Interviewer: What chemical problem does this site pose?

Designer: A binder must satisfy an exposed strand's backbone hydrogen bonds while accommodating nearby aromatic and acidic side chains. The target is an HPr-rel-A system PqqD family protein from Actinomycetes. All structures and binding outcomes here are computed, not measured.

Interviewer: The target sequence is: MTLRLHAEVCTADTDYGTVLLDQRTGAFWQLNPTAALAVRRLLDGDTAEQAATAMATAFDVGPDDALTDVLELVDQLRAAGLVSP

The starting nanobody is: QVQLQESGGGLVQPGSSLRLSCAASGFPFSEFSMHWVRQAPGKGPEWVSSIGGSGSPINYATSVKGRFSISRDNPSKTLYLQMNSLRPEDSAVYYCAAFLIKPTKFYTQYAYYRGQGTQVTVSS

Predicted complex (target, then binder):
């Protein structure tokens, strides 16, 4: 339930948004604003539902759409090898 | 583990030809644009040529156009540079580089990898 980044993945806040850096490869991932909010909430211990509620409130999106986006985002981060199993 | 390993450099006379190779592993080679960059002693890096993931588009620096030919073989994950009519000014360490910019719904992925280089020396 709790999101954790892989030990060699770190975050940085930049003028252009939140970046995830994979120190294993040097690849990086510039998150859009909705994804950045969701990731920050999940890393702070939120459930997917709580992160989705924050997203829905901040970006005026439907609650079901927000939850779908959060779950899809987590799946993509996992597929990219950026999160702990 | 990402690896890019150049080979094929050497010491040659002006007017000679050389063919450089770059063996790639550890990343999805066909998704990356591939580039040759060279660096002569005491100078900054100079872009030489690029080739898109599918084999197009192909571009050359004006200094090498008509003399150099870039190609790639995606099944063998290998990048090539055919260098003809070599001049002393072409002397440099030649690096292959791989570059990805991939937007998705949630983010844009950026990746850049460079090899260790292969020395090309053109002298009389």
């Amino acid at each position: 339930m709790t999101l954790r980044l892989h030990a060699e993945v770190c975050t940085a806040d930049t003028d252009y948004g939140t970046v995830l850096l994979d120190q294993r490869t040097g690849a990086f991932w510039q998150l859009n604003p909705t994804a950045a909010l969701a990731v920050r909430r999940l890393l702070d211990g939120d459930t997917a539902e709580q992160a989705a509620t924050a997203m829905a409130t901040a970006f005026d999106v439907g609650p079901d759409d927000a939850l779908t986006d959060v779950l899809e985002l987590v799946d993509q981060l996992r597929a990219a090898g950026l999160v702990s199993p | 583990q990402v690896q890019l390993q150049e080979s094929g450099g050497g010491l040659v006379q002006p007017g000679s030809s050389l063919r450089l190779s770059c063996a790639a592993s550890g990343f999805p080679f066909s998704e990356f644009s591939m580039h040759w960059v060279r660096q002569a002693p005491g100078k900054g890096p100079e872009w030489v040529s690029s080739i898109g993931g599918s084999g197009s588009p192909i571009n050359y620096a004006t200094s090498v156009k008509g003399r150099f030919s870039i190609s790639r073989d995606n099944p063998s994950k290998t990048l090539y540079l055919q260098m003809n009519s070599l001049r002393p000014e072409d002397s440099a360490v030649y690096y292959c580089a791989a570059f990805l910019i991939k937007p998705t719904k949630f983010y844009t992925q950026y990746a850049y990898y460079r090899g260790q280089g292969t020395q090309v020396t053109v002298s009389s």

How do they meet?

Designer: Through the binder's CDR3 loop. Numbering each chain sequentially, without an antibody scheme, binder Phe106, Thr108 and Tyr110 pair backbones with target Asn32, Gln30 and Phe28. Binder Lys105 forms salt bridges with target Asp69 and Glu72.

Interviewer: Each trial changes the incumbent, the best binder so far. Is Gln109Arg/Tyr110His/Tyr113His stronger, weaker or unchanged?

Designer: Predicted to be much weaker. The original residues rest against target Trp29, Phe28 and Thr25, respectively. Smaller histidine rings may cover less surface, but the variant has no reliable placement to inspect.

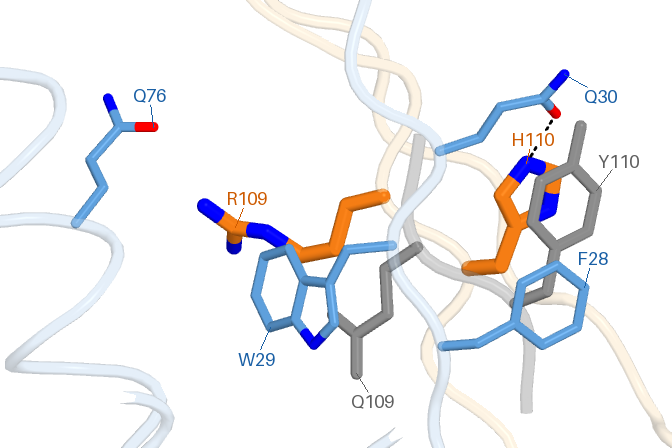
Tyr110His and Gln109Arg near target Phe28 and Trp29, with old side chains gray, new ones orange and target residues blue. Dashes in these pictures mark polar contacts in a single prediction; the discussion ignores those that don't recur across predictions.

Interviewer: Does Pro103Ile/Tyr107Phe/Thr108Val/Gln109Glu damage binding?

Designer: It doesn't; predicted binding is about level, and the incumbent stays. Without its hydroxyl, binder residue 107 trades a hydrogen bond to target Gln76 for packing against Leu73 and Gln76. Binder Thr104 and Glu109 gain hydrogen bonds to target Gln76 and Trp29, so gains and losses may cancel.

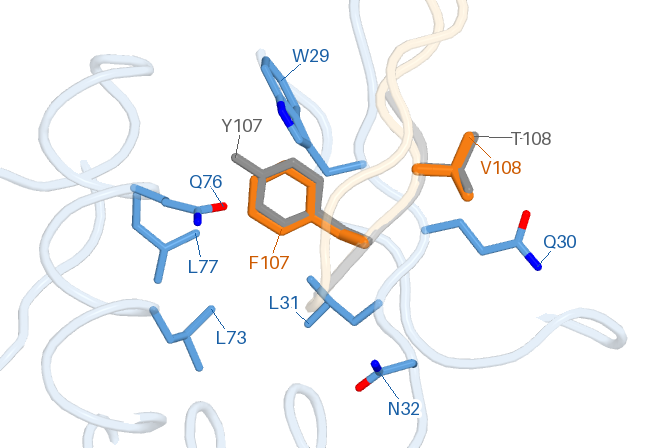
Tyr107Phe and Thr108Val beside target Gln30, Leu73 and Gln76.

Interviewer: Judge Gln109Trp/Tyr110Trp/Ala111Tyr/Tyr113Thr: does binding drop?

Designer: Yes, the prediction drops steeply, leaving the new contacts uncertain. Binder Ala111 sits against target Ala27, and consecutive bulky rings may crowd that strand.

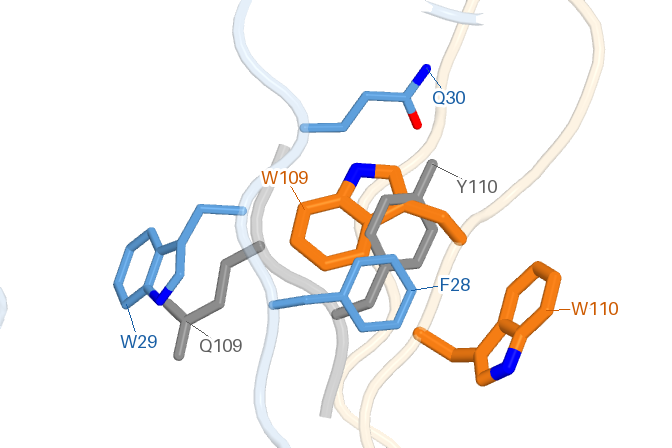
Tyr110Trp and Gln109Trp overlaid on the incumbent's pose, near target Phe28 and Trp29.

Interviewer: Sort Phe106Met/Tyr107Pro/Tyr110Phe/Tyr113Arg: stronger, weaker or unchanged?

Designer: Much weaker in the model, with no dependable arrangement. Proline removes the ring lying against target Trp29 and Leu31 and could distort the neighboring backbone pairing, though no change is isolated.

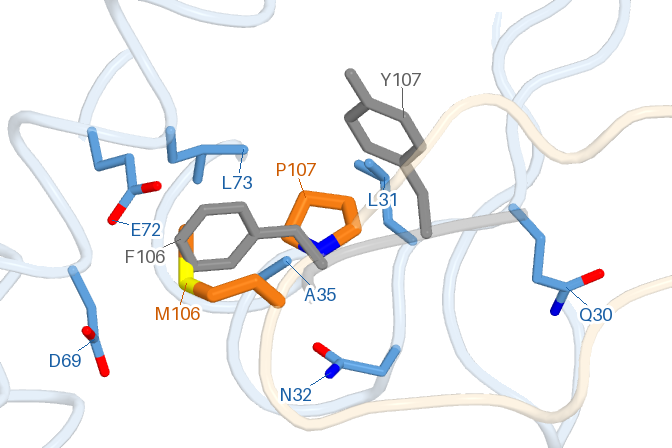
Phe106Met and Tyr107Pro near target Leu31, Asn32 and Asp69.

Interviewer: Assess whether Phe106Tyr/Gln109Leu/Tyr113Ser hurts binding.

Designer: It does; predicted binding suffers badly. Binder Phe106 leans on the target helix at Asp69, Glu72, Leu73 and Gln76. An added hydroxyl might fit poorly there, but the variant's geometry is unresolved.

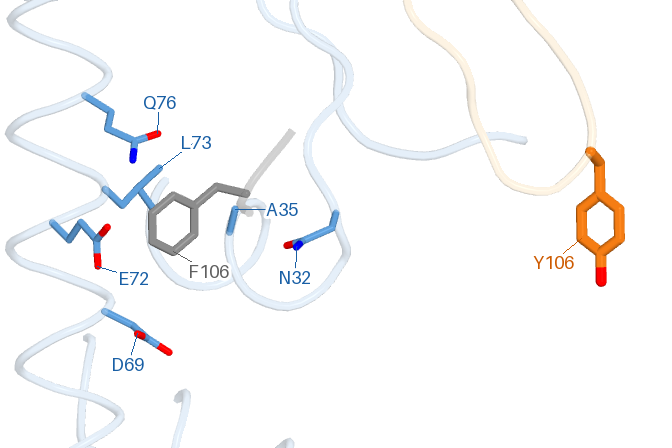
Phe106Tyr overlaid on the incumbent's pose, beside target Asp69 and Leu73.

Interviewer: Does binding fall with Lys105Arg/Phe106Tyr/Gln109Leu/Tyr113Thr?

Designer: Yes, a large fall is predicted, without a trustworthy complex. Arginine keeps the charge that suits target Asp69 and Glu72, so suspicion falls more on the changes shared with the previous trial.

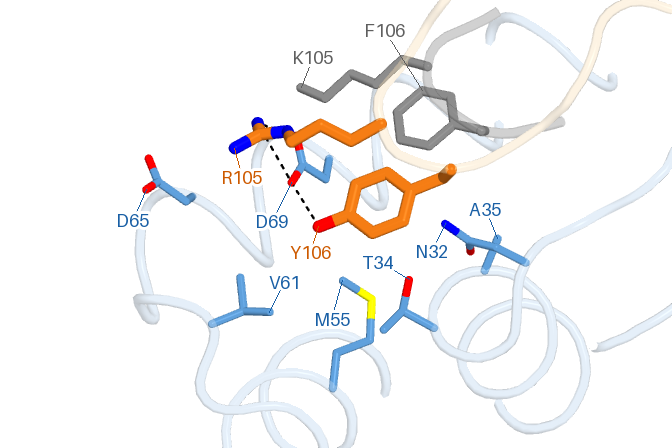
Phe106Tyr and Lys105Arg near target Asn32, Asp65 and Asp69.

Interviewer: Where does Tyr107Phe/Thr108Val/Gln109Glu/Tyr110Ile belong: stronger, weaker or unchanged?

Designer: Far weaker by prediction, with its placement uncertain. The first three changes are tolerated alongside Pro103Ile, which points toward Tyr110Ile. It removes a ring touching target Phe28 and the side chain that hydrogen-bonds to Gln30.

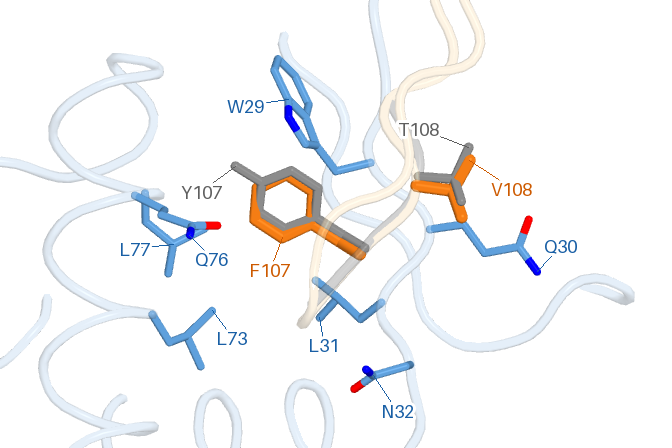
Tyr107Phe and Thr108Val near target Trp29, Gln30 and Leu31.

Interviewer: Does Phe99Leu/Tyr107Phe/Thr108Val harm binding?

Designer: It doesn't; predicted binding improves, and this becomes the incumbent. Binder Phe107 loses the hydrogen bond to target Gln76 but packs against Leu73 and Gln76 as well as Trp29 and Leu31, a largely nonpolar patch. Binder Val108, well suited to strands, keeps the backbone pairing with target Gln30. Binder residue 99 makes no lasting contact before or after, so contacts cannot explain any contribution from it.

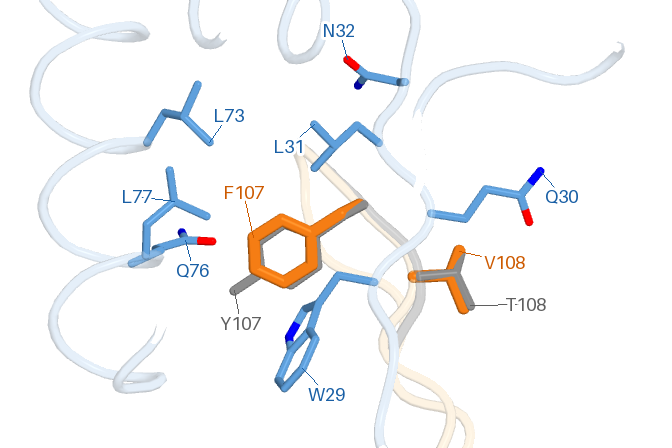
Tyr107Phe and Thr108Val with target Trp29, Leu31, Leu73 and Gln76.

Interviewer: Against that incumbent, does Phe106Trp/Phe107Asn/Val108Tyr/Tyr113Asn lower binding?

Designer: Yes, sharply in the prediction, and no clear binding mode emerges. Small, polar asparagine probably cannot replace phenylalanine against target Leu31 and Leu73, while its enlarged neighbors may clash.

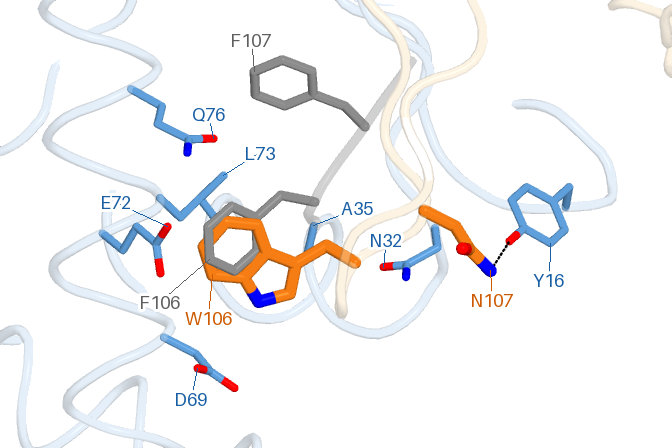
Phe106Trp and Phe107Asn near target Asn32, Leu73 and Gln76.

Interviewer: Classify Phe106Met/Val108Ala/Tyr110Trp/Tyr113Leu: stronger, weaker or unchanged?

Designer: Computed to be much weaker, with unreliable geometry. Alanine favors strands less than valine and may loosen the pairing with target Gln30; tryptophan may be awkward against target Phe28.

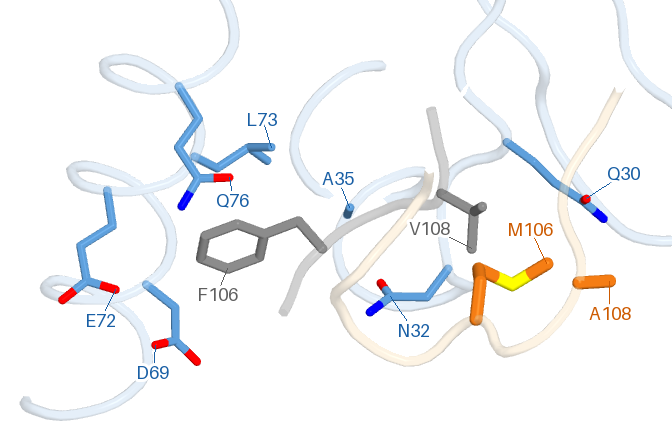
Phe106Met and Val108Ala overlaid on the incumbent's pose, near target Gln30 and Asn32.

Interviewer: Is Pro28Thr/Gln109Glu/Tyr110Ile damaging?

Designer: It is; expected binding suffers greatly, and the complex is poorly defined. Binder Pro28, in CDR1, has no persistent target contact, so exchanging tyrosine for branched isoleucine against target Phe28 is again a suspect.

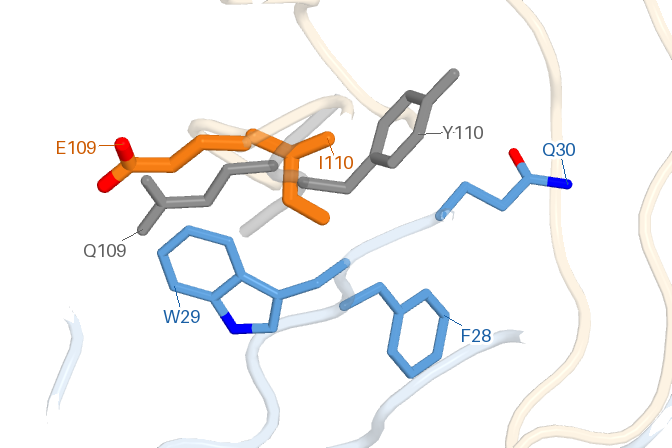
Tyr110Ile and Gln109Glu beside target Phe28, Trp29 and Gln30.

Interviewer: Judge Lys105Ser/Gln109Phe/Tyr110Leu: does binding decline?

Designer: Yes, a steep decline is predicted. Serine cannot keep the salt bridges to target Asp69 and Glu72, and the side chains meeting target Trp29 and Phe28 both change. Without a credible structure, the cause stays open.

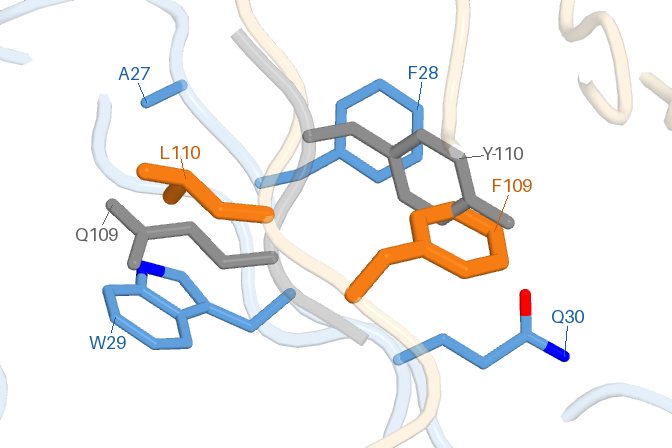
Gln109Phe and Tyr110Leu near target Phe28 and Trp29.

Interviewer: Is Lys105Asn/Phe107His/Val108Tyr/Gln109Asn stronger, weaker or unchanged?

Designer: Predicted to be far weaker, with no settled orientation. It removes a positive charge beside the target's acidic helix and makes the ring facing target Leu31 more polar. Either could be costly.

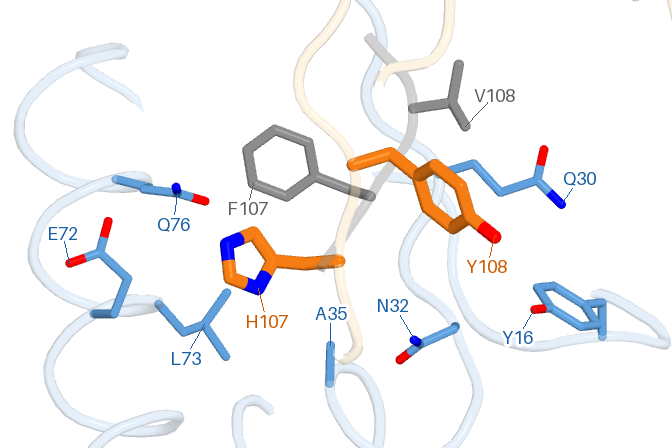
Phe107His and Val108Tyr near target Gln30, Leu73 and Gln76.

Interviewer: Assess whether Leu100Tyr/Gln109Glu/Tyr110Ile impairs binding.

Designer: It does; modeled binding suffers severely. Yet binder Glu109 still touches target Trp29, and binder Ile110 retains both packing and backbone pairing with target Phe28. Neither residue at binder position 100 steadily engages the target. The contacts don't explain this loss.

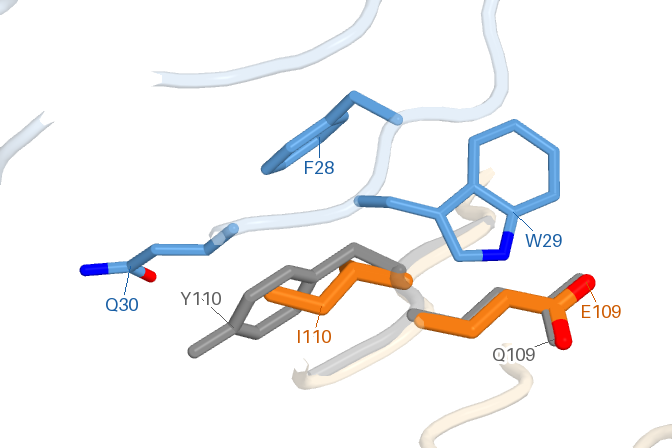
Tyr110Ile and Gln109Glu with target Phe28 and Trp29.

Interviewer: Does binding drop with Thr104Ala/Phe107Leu/Val108Gln/Gln109Tyr?

Designer: Yes, heavily by prediction, and the new contacts are unclear. Binder Thr104 only grazes target Gln76, so losing the ring against target Trp29 and Leu31 seems a likelier contributor.

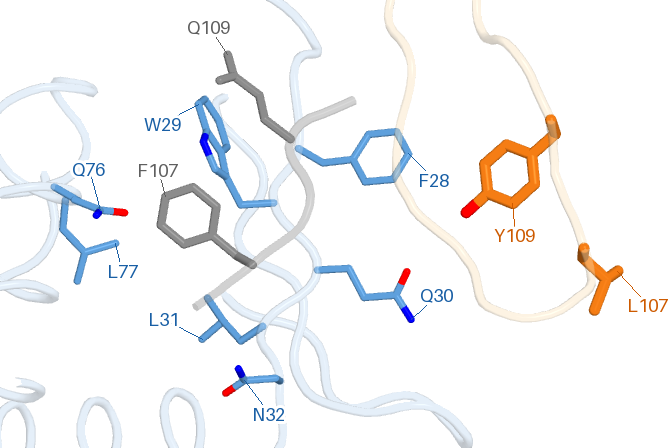
Phe107Leu and Gln109Tyr overlaid on the incumbent's pose, near target Trp29 and Leu31.

Interviewer: Sort Thr104Ser/Gln109Thr/Tyr110Leu: stronger, weaker or unchanged?

Designer: Much weaker in the model, which cannot place it reliably. Threonine and leucine may match target Trp29 and Phe28 less well than glutamine and tyrosine do.

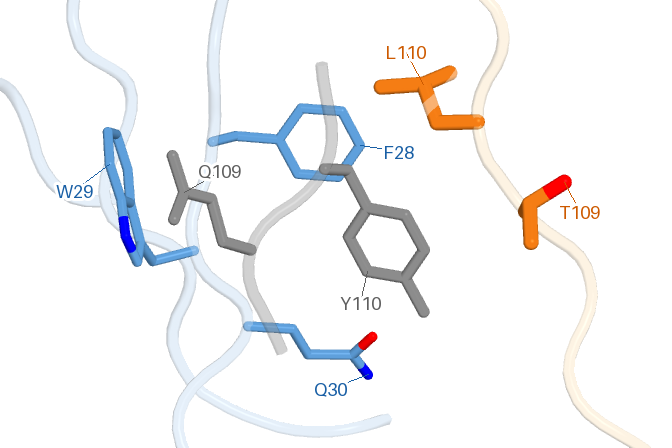
Tyr110Leu and Gln109Thr overlaid on the incumbent's pose, beside target Phe28 and Trp29.

Interviewer: Does Pro57Ile/Phe106Met/Gln109Arg/Tyr110Pro damage binding?

Designer: It doesn't; predicted binding improves greatly, making this the incumbent. The binder shifts on the target. In CDR2, Ile57 reaches target Asp13 and Thr14, whereas proline has no stable contact. Flexible Met106 keeps the backbone pairing with target Asn32 and contact with Asp69, but exchanges packing against Glu72, Leu73 and Gln76 for Asn32, Thr34, Ala35 and Met55.

Binder Pro110, lacking an amide hydrogen, gives up the backbone pairing with target Phe28 and nestles against Phe28, Trp29 and Gln30. Binder Arg109 now hydrogen-bonds to that Phe28 backbone while still touching target Trp29. Binder Ser33, His35 and Val37 gain contacts with target Thr14, Val19 and Phe28, although binder Lys105 loses its salt bridge to target Asp69, and binder Ala111 leaves target Ala27.

Phe106Met and Gln109Arg also appear in losing trials, so the benefit probably depends on the combination.

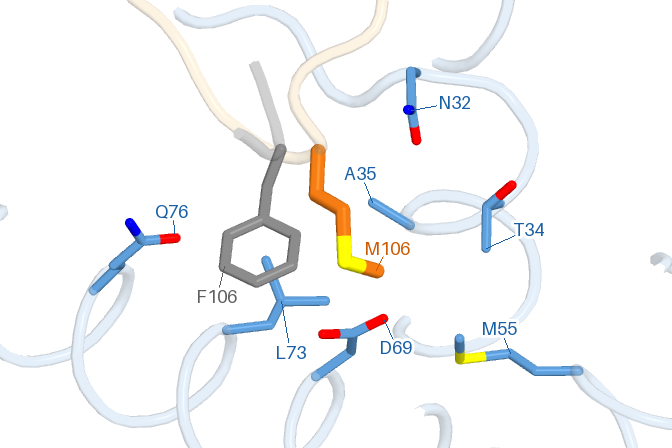
Phe106Met among target Asn32, Thr34, Ala35, Met55 and Asp69.

Interviewer: Which design is best overall?

Designer: This one, predicted to bind far better than the start. It carries Pro57Ile/Phe99Leu/Phe106Met/Tyr107Phe/Thr108Val/Gln109Arg/Tyr110Pro.

Its sequence is: QVQLQESGGGLVQPGSSLRLSCAASGFPFSEFSMHWVRQAPGKGPEWVSSIGGSGSIINYATSVKGRFSISRDNPSKTLYLQMNSLRPEDSAVYYCAALLIKPTKMFVRPAYYRGQGTQVTVSS

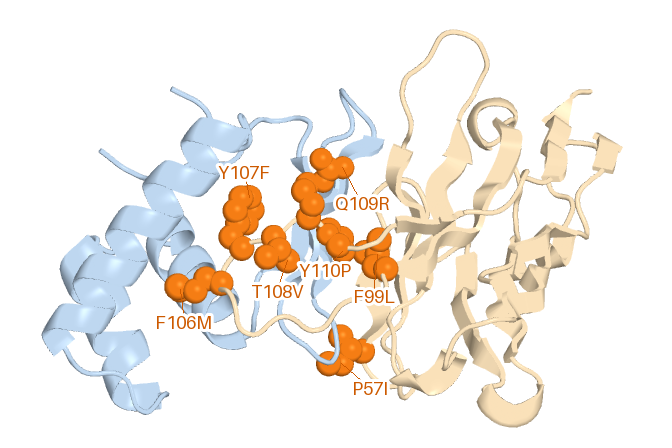
The whole final complex, with the target pale blue, the binder pale orange and side chains differing from the start as orange spheres.

Interviewer: What does this target want from a binder?

Designer: The predictions favor a CDR3 whose positions 106 and 108 pair backbones with target Asn32 and Gln30. Valine suits 108, and phenylalanine at 107 suits the target's nonpolar patch around Trp29, Leu31, Leu73 and Leu77.

As a set, they favor flexible, nonpolar methionine at binder position 106, hydrogen-donating arginine at 109, compact proline at 110 and hydrophobic isoleucine at 57. In that arrangement, binder Leu99 meets target Val19 and Phe28, while CDR1, CDR2 and the framework broaden the interface.

They disfavor combinations placing asparagine, histidine, proline or leucine at 107, tyrosine or tryptophan at 106, or isoleucine, leucine or tryptophan at 110. Those warnings come from grouped changes, so each side chain is best judged together with its neighbors.